Researcher: The target is a DUF1579 domain-containing protein from Hyphomonadaceae, possibly a single domain of it: MRALLLALAILLTPVAANAQTPPDTAAQHAAMERLTPLVGRWEGIAAVQVPHAITVYQTEDVTTALEGAVMLVRGAGFGTAEHTGDPVFDALAVISYDDQRRMYEFRAYAMGRATTATGEFLGDGQFRWSINPGGPVRIRYTITFTNDTWNEVGEMSSDGGTTWRQTIDLNLHRAP

The starting binder is a nanobody: EVQLVESGGGLVQAGGSLRLSCVASGITLNSLVMAWYRQPPGNERDWVATIFLETTFYADSVKGRFTVSRDNAKNTLYLQMNSLEPEDTATYYCWDFDRNIWGQGTLVTVSS

Predicted starting complex, target first:
Amino acid sequence: MRALLLALAILLTPVAANAQTPPDTAAQHAAMERLTPLVGRWEGIAAVQVPHAITVYQTEDVTTALEGAVMLVRGAGFGTAEHTGDPVFDALAVISYDDQRRMYEFRAYAMGRATTATGEFLGDGQFRWSINPGGPVRIRYTITFTNDTWNEVGEMSSDGGTTWRQTIDLNLHRAP
Amino acid sequence: EVQLVESGGGLVQAGGSLRLSCVASGITLNSLVMAWYRQPPGNERDWVATIFLETTFYADSVKGRFTVSRDNAKNTLYLQMNSLEPEDTATYYCWDFDRNIWGQGTLVTVSS
Repeated sequence: MRALLLALAILLTPVAANAQTPPDTAAQHAAMERLTPLVGRWEGIAAVQVPHAITVYQTEDVTTALEGAVMLVRGAGFGTAEHTGDPVFDALAVISYDDQRRMYEFRAYAMGRATTATGEFLGDGQFRWSINPGGPVRIRYTITFTNDTWNEVGEMSSDGGTTWRQTIDLNLHRAP
Repeated sequence: EVQLVESGGGLVQAGGSLRLSCVASGITLNSLVMAWYRQPPGNERDWVATIFLETTFYADSVKGRFTVSRDNAKNTLYLQMNSLEPEDTATYYCWDFDRNIWGQGTLVTVSS
């Protein structure tokens, strides 16, 4: 009964003539598999530069869902190395791959706020996600990772991407 | 209709300070990215500052003098403007990136 209802719900989705290409789920899974070295628990230090230099003790908990089609990244930042007290930063990103646009999509949610970002590989072990909100502002984060290390550098441009200022330098290692 | 409303503008002497506020009607200001822009008389709208979560970014012309912040309890975006100069004279607008909406603007006039 429930399995039949789920199949019926899928079949009731209207398909306009020549309006849609079917999802390429093989491409989606292949793209998401490239991010699997990030799966697991991580901890380390973020050096935040703007407006003032501060140190944040950060954790990341990375899992997958829907048989690897979606990745969940839970990040939290603390004022102490023991991760005690309320986090100063607490976030969730939901990452998927848009096979039509050939881009990763992020829905990022933090402290009651949300935004949508996009991502792409720059090369093996180097992934960039960005927010381009119009005007001259460009915001980007470049993750350089191995199986055991995760560095992430945040940058902003206020001149359309001609010059960049570093905003954060995050360095993580595997947590137990 | 969702609107952003700026307030706190006015006439101030050079060297003075003002704090601008931005609130939304009918929604919570919950976009991760919010910004301040300004339009000097007879000129185009210029970027002033952006806030992404707790990370802040400033145009070179205002760096060290202006501070953008949020107050979750008051659902308000702020622009604290210190050491004001006559070239800061402009209509100031807040902008919600995710909704792509602008406020009506608030005029700041800095006199010598």

Numbering is sequential along each chain, with no antibody scheme. How does the binder sit?

Modeller: The model cannot place it reliably. All structures here are computed, and effects on binding are judged from those predicted interfaces rather than measured. Each mutant is compared with the template, the best design so far.

Researcher: What does Leu32Ile do in the binder's CDR1?

Modeller: It ranks worse. The side chain's branch moves nearer the backbone, but neither design docks reliably, so contacts offer no explanation.

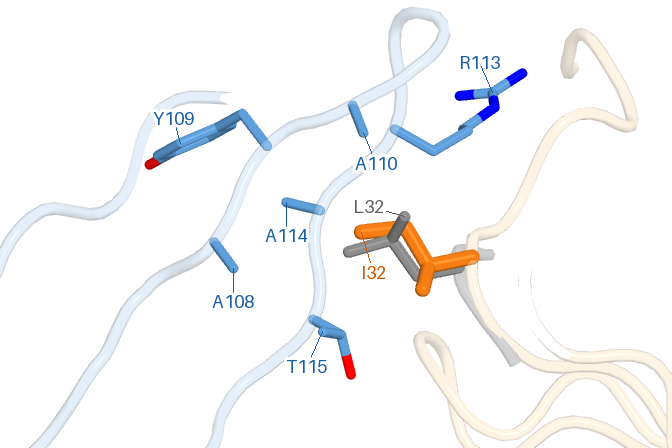
Leu32Ile, with the old side chain gray, the new one orange, and target residues, including Arg113, Ala114 and Thr115, blue. Each close-up shows one of several predicted models, with close polar atoms joined by dashes; the text goes by what most predictions agree on, which may be fewer bonds.

Researcher: And Phe97Trp, in CDR3?

Modeller: That is predicted to weaken binding. The larger aromatic ring leaves the placement unresolved.

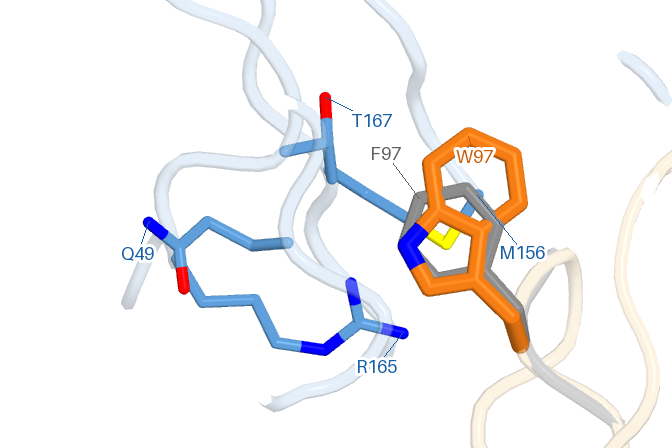
Phe97Trp with target Gln49, Met156, Arg165 and Thr167, the old binder overlaid on the new pose.

Researcher: What about Phe52Asn with Leu53Phe, in CDR2?

Modeller: This mutant is less likely to bind, by the model. One position turns polar and its neighbour aromatic, but without a trustworthy pose the cause is unclear.

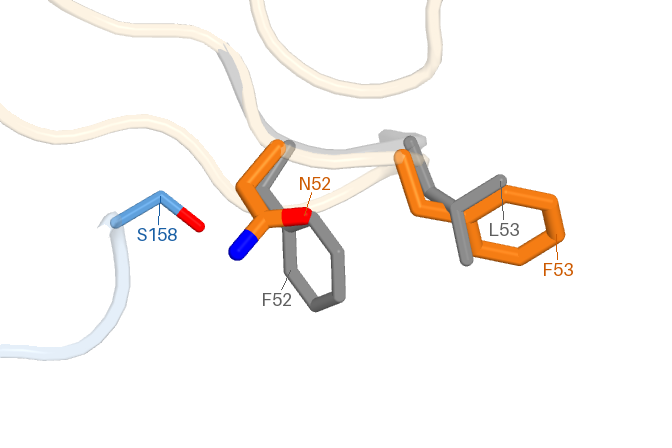
Phe52Asn and Leu53Phe with target Ser158, the old binder overlaid on the new pose.

Researcher: And Phe52Leu with Thr56Arg, in the same loop?

Modeller: The pair ranks worse. It removes a ring and adds a positive charge, and the binder still has no clear position.

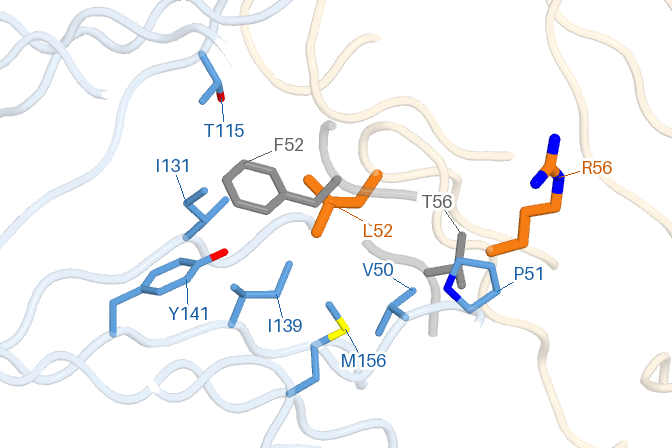
Phe52Leu and Thr56Arg with target residues including Ile131, Ile139, Tyr141 and Met156.

Researcher: How does Asp98Ser fare, in CDR3?

Modeller: It is expected to reduce affinity. A negative charge goes, with no dependable contacts to interpret. The starting design remains the template.

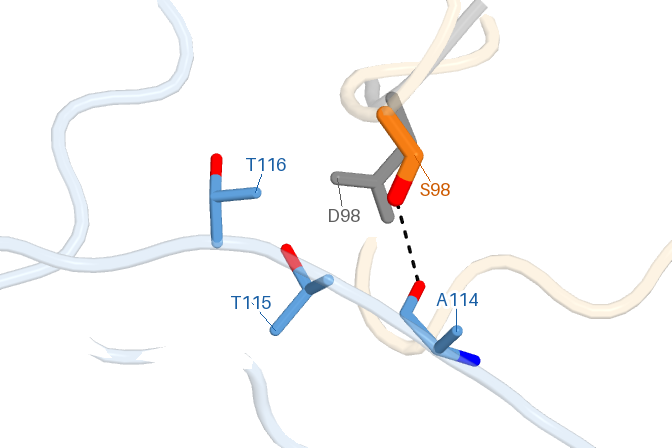
Asp98Ser with target Ala114, Thr115 and Thr116.

Researcher: What about Val33Gly, in CDR1?

Modeller: It ranks better and becomes the template. A credible pose appears, with binder Gly33 just grazing target Pro133. Removing the branched side chain may let that target loop come closer, or let CDR1 bend differently.

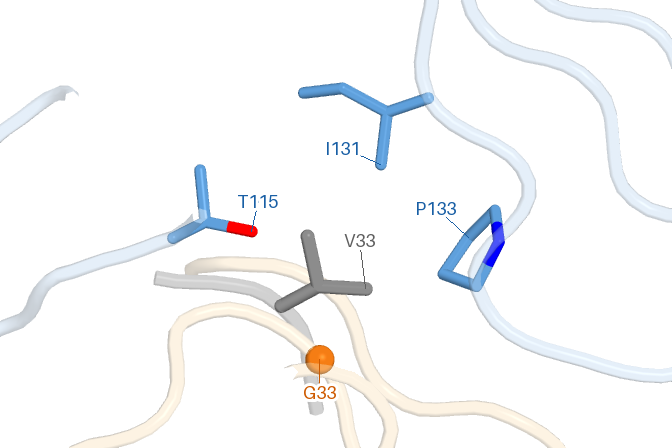
Val33Gly with target Thr115, Ile131 and Pro133.

Researcher: And Leu32Trp together with Gly33Leu?

Modeller: That is expected to be a far weaker binder. In the template, binder Leu32 rests against target Arg113, Ala114 and Thr115, with a hydrogen bond between its backbone and Ala114's, while binder Gly33 skims target Pro133. With both enlarged, the pose becomes uncertain. Crowding is plausible, though this pair alone cannot show which substitution is responsible.

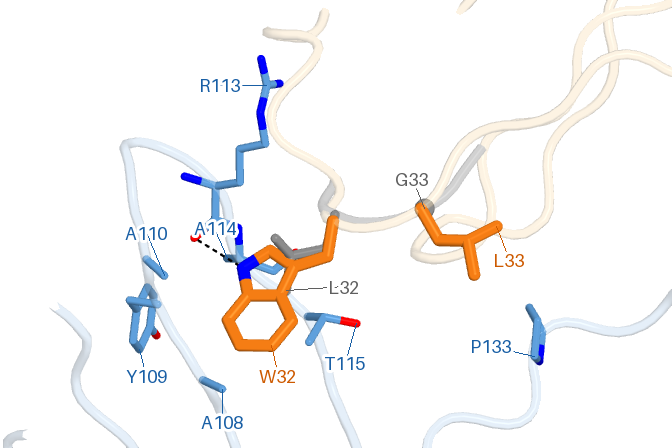
Leu32Trp and Gly33Leu with target residues including Arg113, Ala114, Thr115 and Pro133.

Researcher: What does Ser31Gly do, also in CDR1?

Modeller: It is predicted to weaken binding. Binder Ser31 only brushes target Arg113 and Ala114, yet the mutant cannot be placed reliably. Such light contacts do not explain the result.

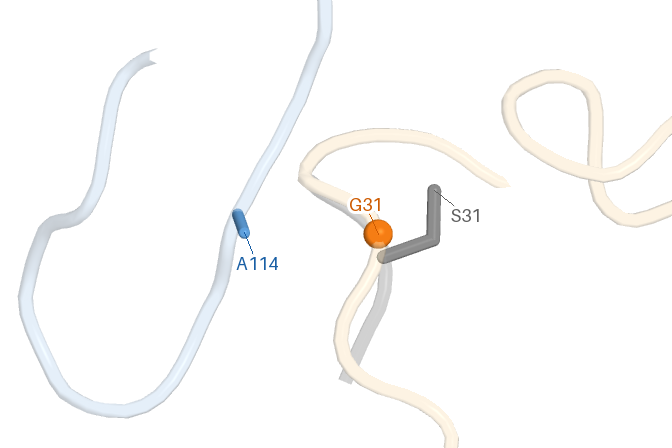
Ser31Gly with target Ala114.

Researcher: And Leu32Trp on its own?

Modeller: It is expected to enhance affinity, and joins Gly33 in the template. Binder Trp32 keeps leucine's contacts, reaches target Ala108 and Ile131, and adds a hydrogen bond to the backbone of target Arg113. The broad indole probably covers this patch more fully. Elsewhere, binder Thr50 shifts its hydrogen bond from the backbone of target Gly134 to that of Pro133, binder Phe57 meets target Ser158, and binder Trp95 leaves target Gly134. Since tryptophan helps alone, Gly33Leu is the likely culprit in the earlier pair.

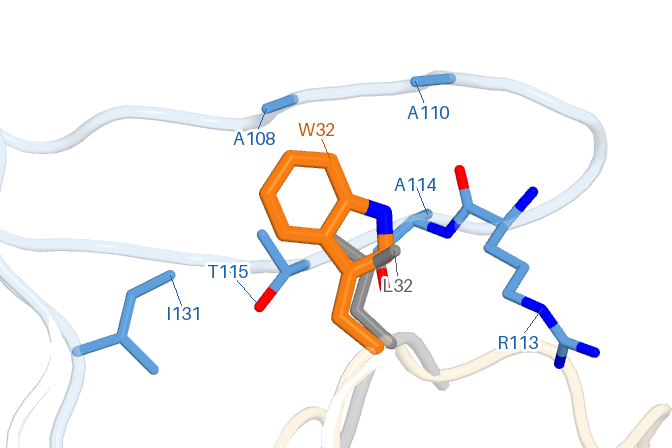
Leu32Trp with target residues including Ala108, Arg113, Thr115 and Ile131.

Researcher: How about Thr50Val, in CDR2?

Modeller: It ranks far worse. Binder Thr50 lies against target Pro133 and Val137 and hydrogen-bonds to Pro133's backbone, whereas the mutant has no settled pose. Valine is nearly the same shape but lacks the hydroxyl, which suggests that this bond matters.

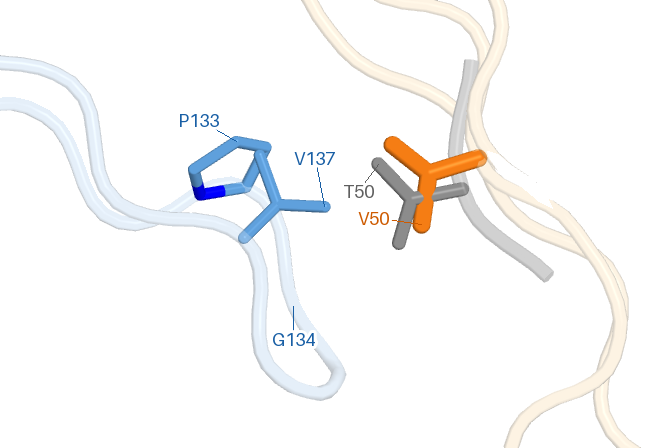
Thr50Val with target Pro133, Gly134 and Val137.

Researcher: And Ser31Lys?

Modeller: By the model, this mutant is far less likely to bind. Serine's light contact with target Arg113 and Ala114 gives way to an uncertain placement. Repulsion from the arginine could contribute, but cannot account for glycine's result, so the loop may simply favor serine's size and shape.

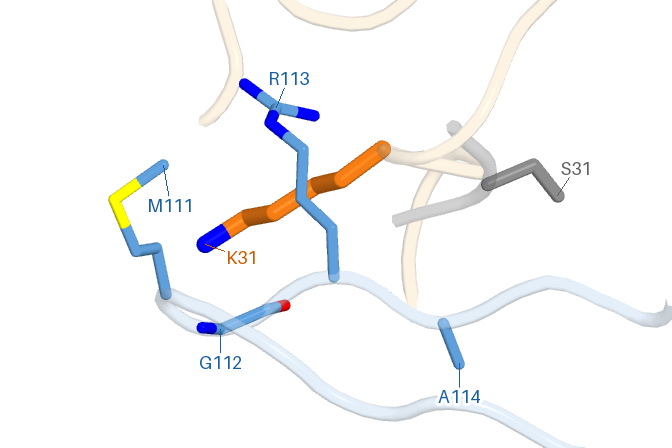
Ser31Lys overlaid on the template's pose, with target Met111, Gly112, Arg113 and Ala114.

Researcher: What about Phe52Tyr in CDR2 with Arg99Ile in CDR3?

Modeller: Together they are expected to reduce affinity. Binder Phe52 nestles among target Ile131, Pro133, Ile139 and Met156, and tyrosine loses Met156. Neither residue at binder position 99 makes a lasting contact. Binder Thr50's bond returns to target Gly134, which binder Trp95 touches again, and binder Phe57 leaves target Ser158. A hydroxyl may suit that hydrophobic patch poorly, but the two effects cannot be separated.

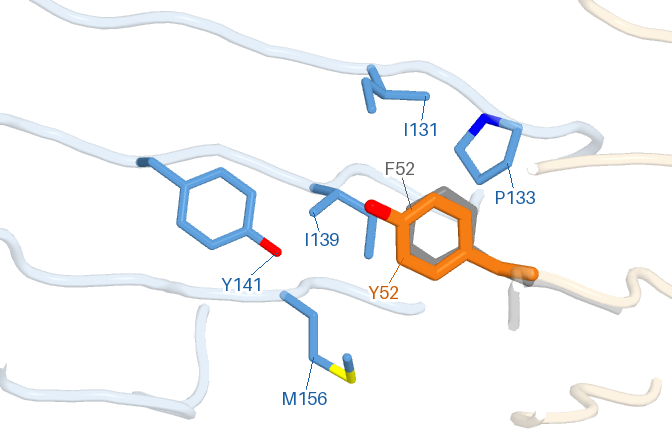
Phe52Tyr with target Ile131, Pro133, Ile139, Tyr141 and Met156.

Researcher: And Trp32Asp with Thr50Asn?

Modeller: They are predicted to weaken binding greatly. The template has binder Trp32 spread between target Ala108, Arg113 and Ile131, and binder Thr50 bonded to target Pro133; the mutant has no reliable placement. A small acid cannot supply the indole's packing, and asparagine alters the hydrogen-bonding geometry. Either or both could be responsible.

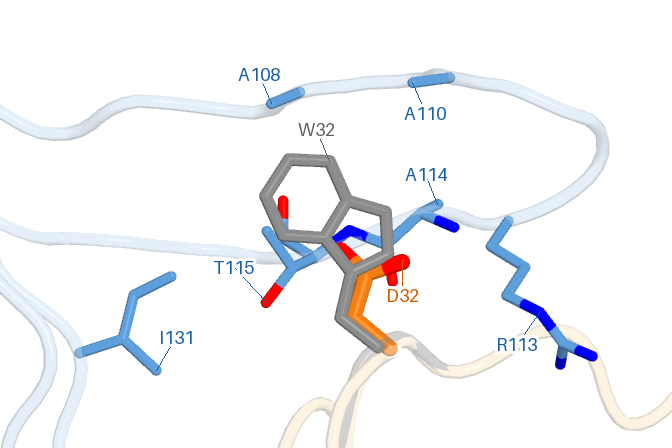
Trp32Asp overlaid on the template's pose, with target residues including Ala108, Arg113, Thr115 and Ile131.

Researcher: How does Ser31Glu fare?

Modeller: It ranks worse. Glutamate grazes target Met111 and Arg113 instead of Arg113 and Ala114, and binder Trp32 loses its backbone hydrogen bond with target Ala114. No salt bridge appears. With glycine and both charges disfavored, serine may help by maintaining the local backbone shape.

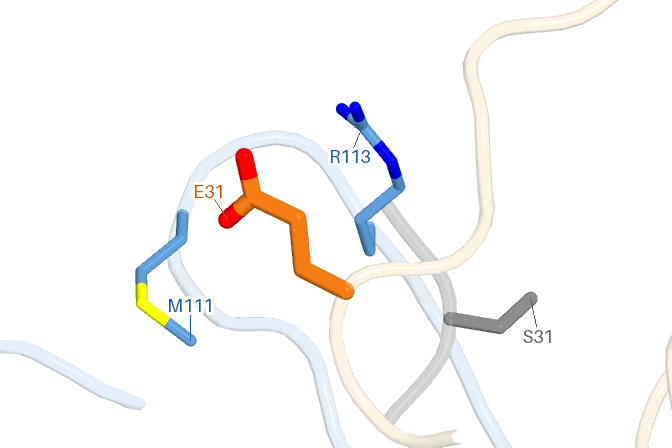
Ser31Glu with target Met111 and Arg113, the old binder overlaid on the new pose.

Researcher: What about Phe97Lys with Arg99Ile, both in CDR3?

Modeller: This is expected to be a far stronger binder, and both substitutions enter the template. Binder Lys97 keeps phenylalanine's packing against target Ile131, Asn132 and Pro133, and adds hydrogen bonds to target Thr115 and the backbone of Thr116. Binder Ile99 lightly touches target Arg113, where arginine had no steady contact.

CDR1 also adjusts. Binder Ile27 and Asn30 now lie against target Arg113, and binder Thr28's backbone bonds to it. Binder Asn30 and Trp32 lose their backbone bonds with target Ala114, and Trp32 leaves target Ala108. Lysine's hydrocarbon stem and polar tip seem suited to this mixed surface, while removing binder Arg99 may ease repulsion near target Arg113. Neither substitution appears alone, so the credit belongs to the pair.

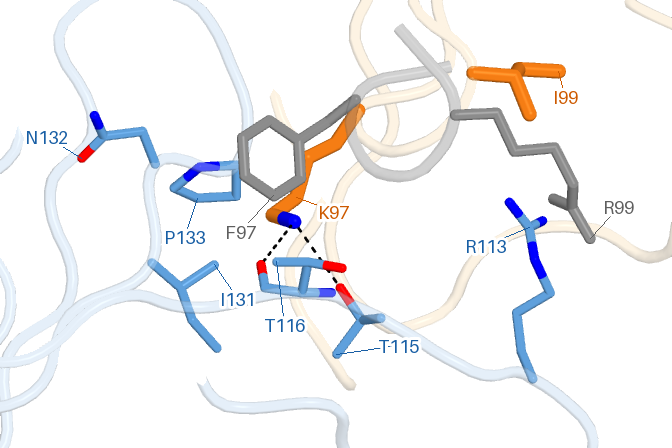
Phe97Lys and Arg99Ile with target Arg113, Thr115, Thr116, Ile131, Asn132 and Pro133.

Researcher: And Leu29Phe, in CDR1?

Modeller: It ranks about the same, so the template stays. Either side chain only brushes target Arg113. Binder Asn30 regains its backbone bond with target Ala114, and binder Trp32 reaches target Ala108 and Tyr109. Meanwhile, binder Ile27 and Thr28 lose their contacts with target Arg113, as does binder Ser31 with target Met111. These changes may roughly cancel.

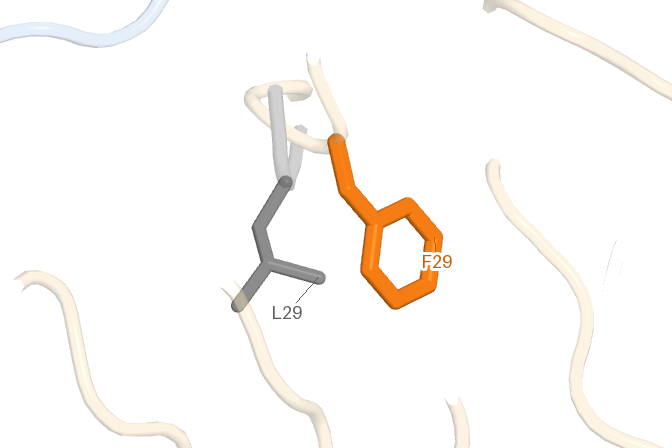
Leu29Phe, the old binder overlaid on the new pose, with no target residue close enough to draw.

Researcher: Which design is best overall?

Modeller: The one carrying Leu32Trp, Val33Gly, Phe97Lys and Arg99Ile. It ranks far better than the start and has a confidently predicted interface: EVQLVESGGGLVQAGGSLRLSCVASGITLNSWGMAWYRQPPGNERDWVATIFLETTFYADSVKGRFTVSRDNAKNTLYLQMNSLEPEDTATYYCWDKDINIWGQGTLVTVSS

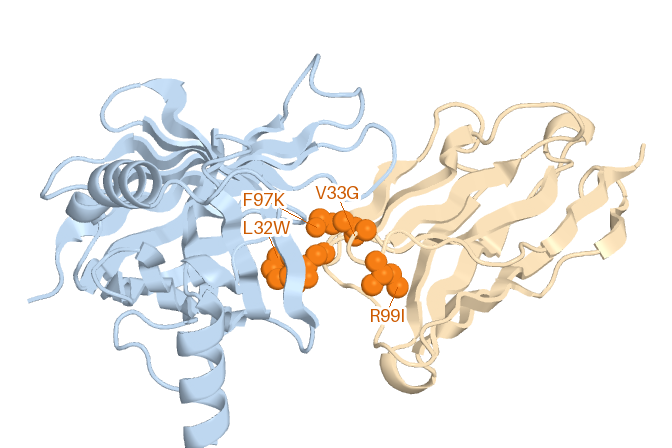
The whole final complex, target pale blue and binder pale orange, with side chains that differ from the start as orange spheres.

Researcher: What does this target want from a binder?

Modeller: The predictions favor tryptophan at binder position 32, covering target Ala110, Met111, Thr115 and Ile131, with glycine beside it at 33. They favor a small hydroxyl-bearing residue, threonine, at binder position 50, bonding to the backbone of the target's Pro133 to Val137 loop, which binder Tyr37, Trp47 and Trp95 also hold. Binder Phe52 and Phe57 supply nonpolar rings around target Met156.

In CDR3, they favor Lys97 paired with Ile99. Binder Lys97 and Asp98 hydrogen-bond to target Thr115 and Thr116, while binder Asp96 forms a salt bridge with target Arg113, which CDR1 also engages.

On the binder, the predictions argue against bulk at 33, losing the hydroxyl at 50, and replacing Ser31 with glycine or a charged residue. Replacing Phe52 also looks unfavorable, though that evidence comes only from paired substitutions.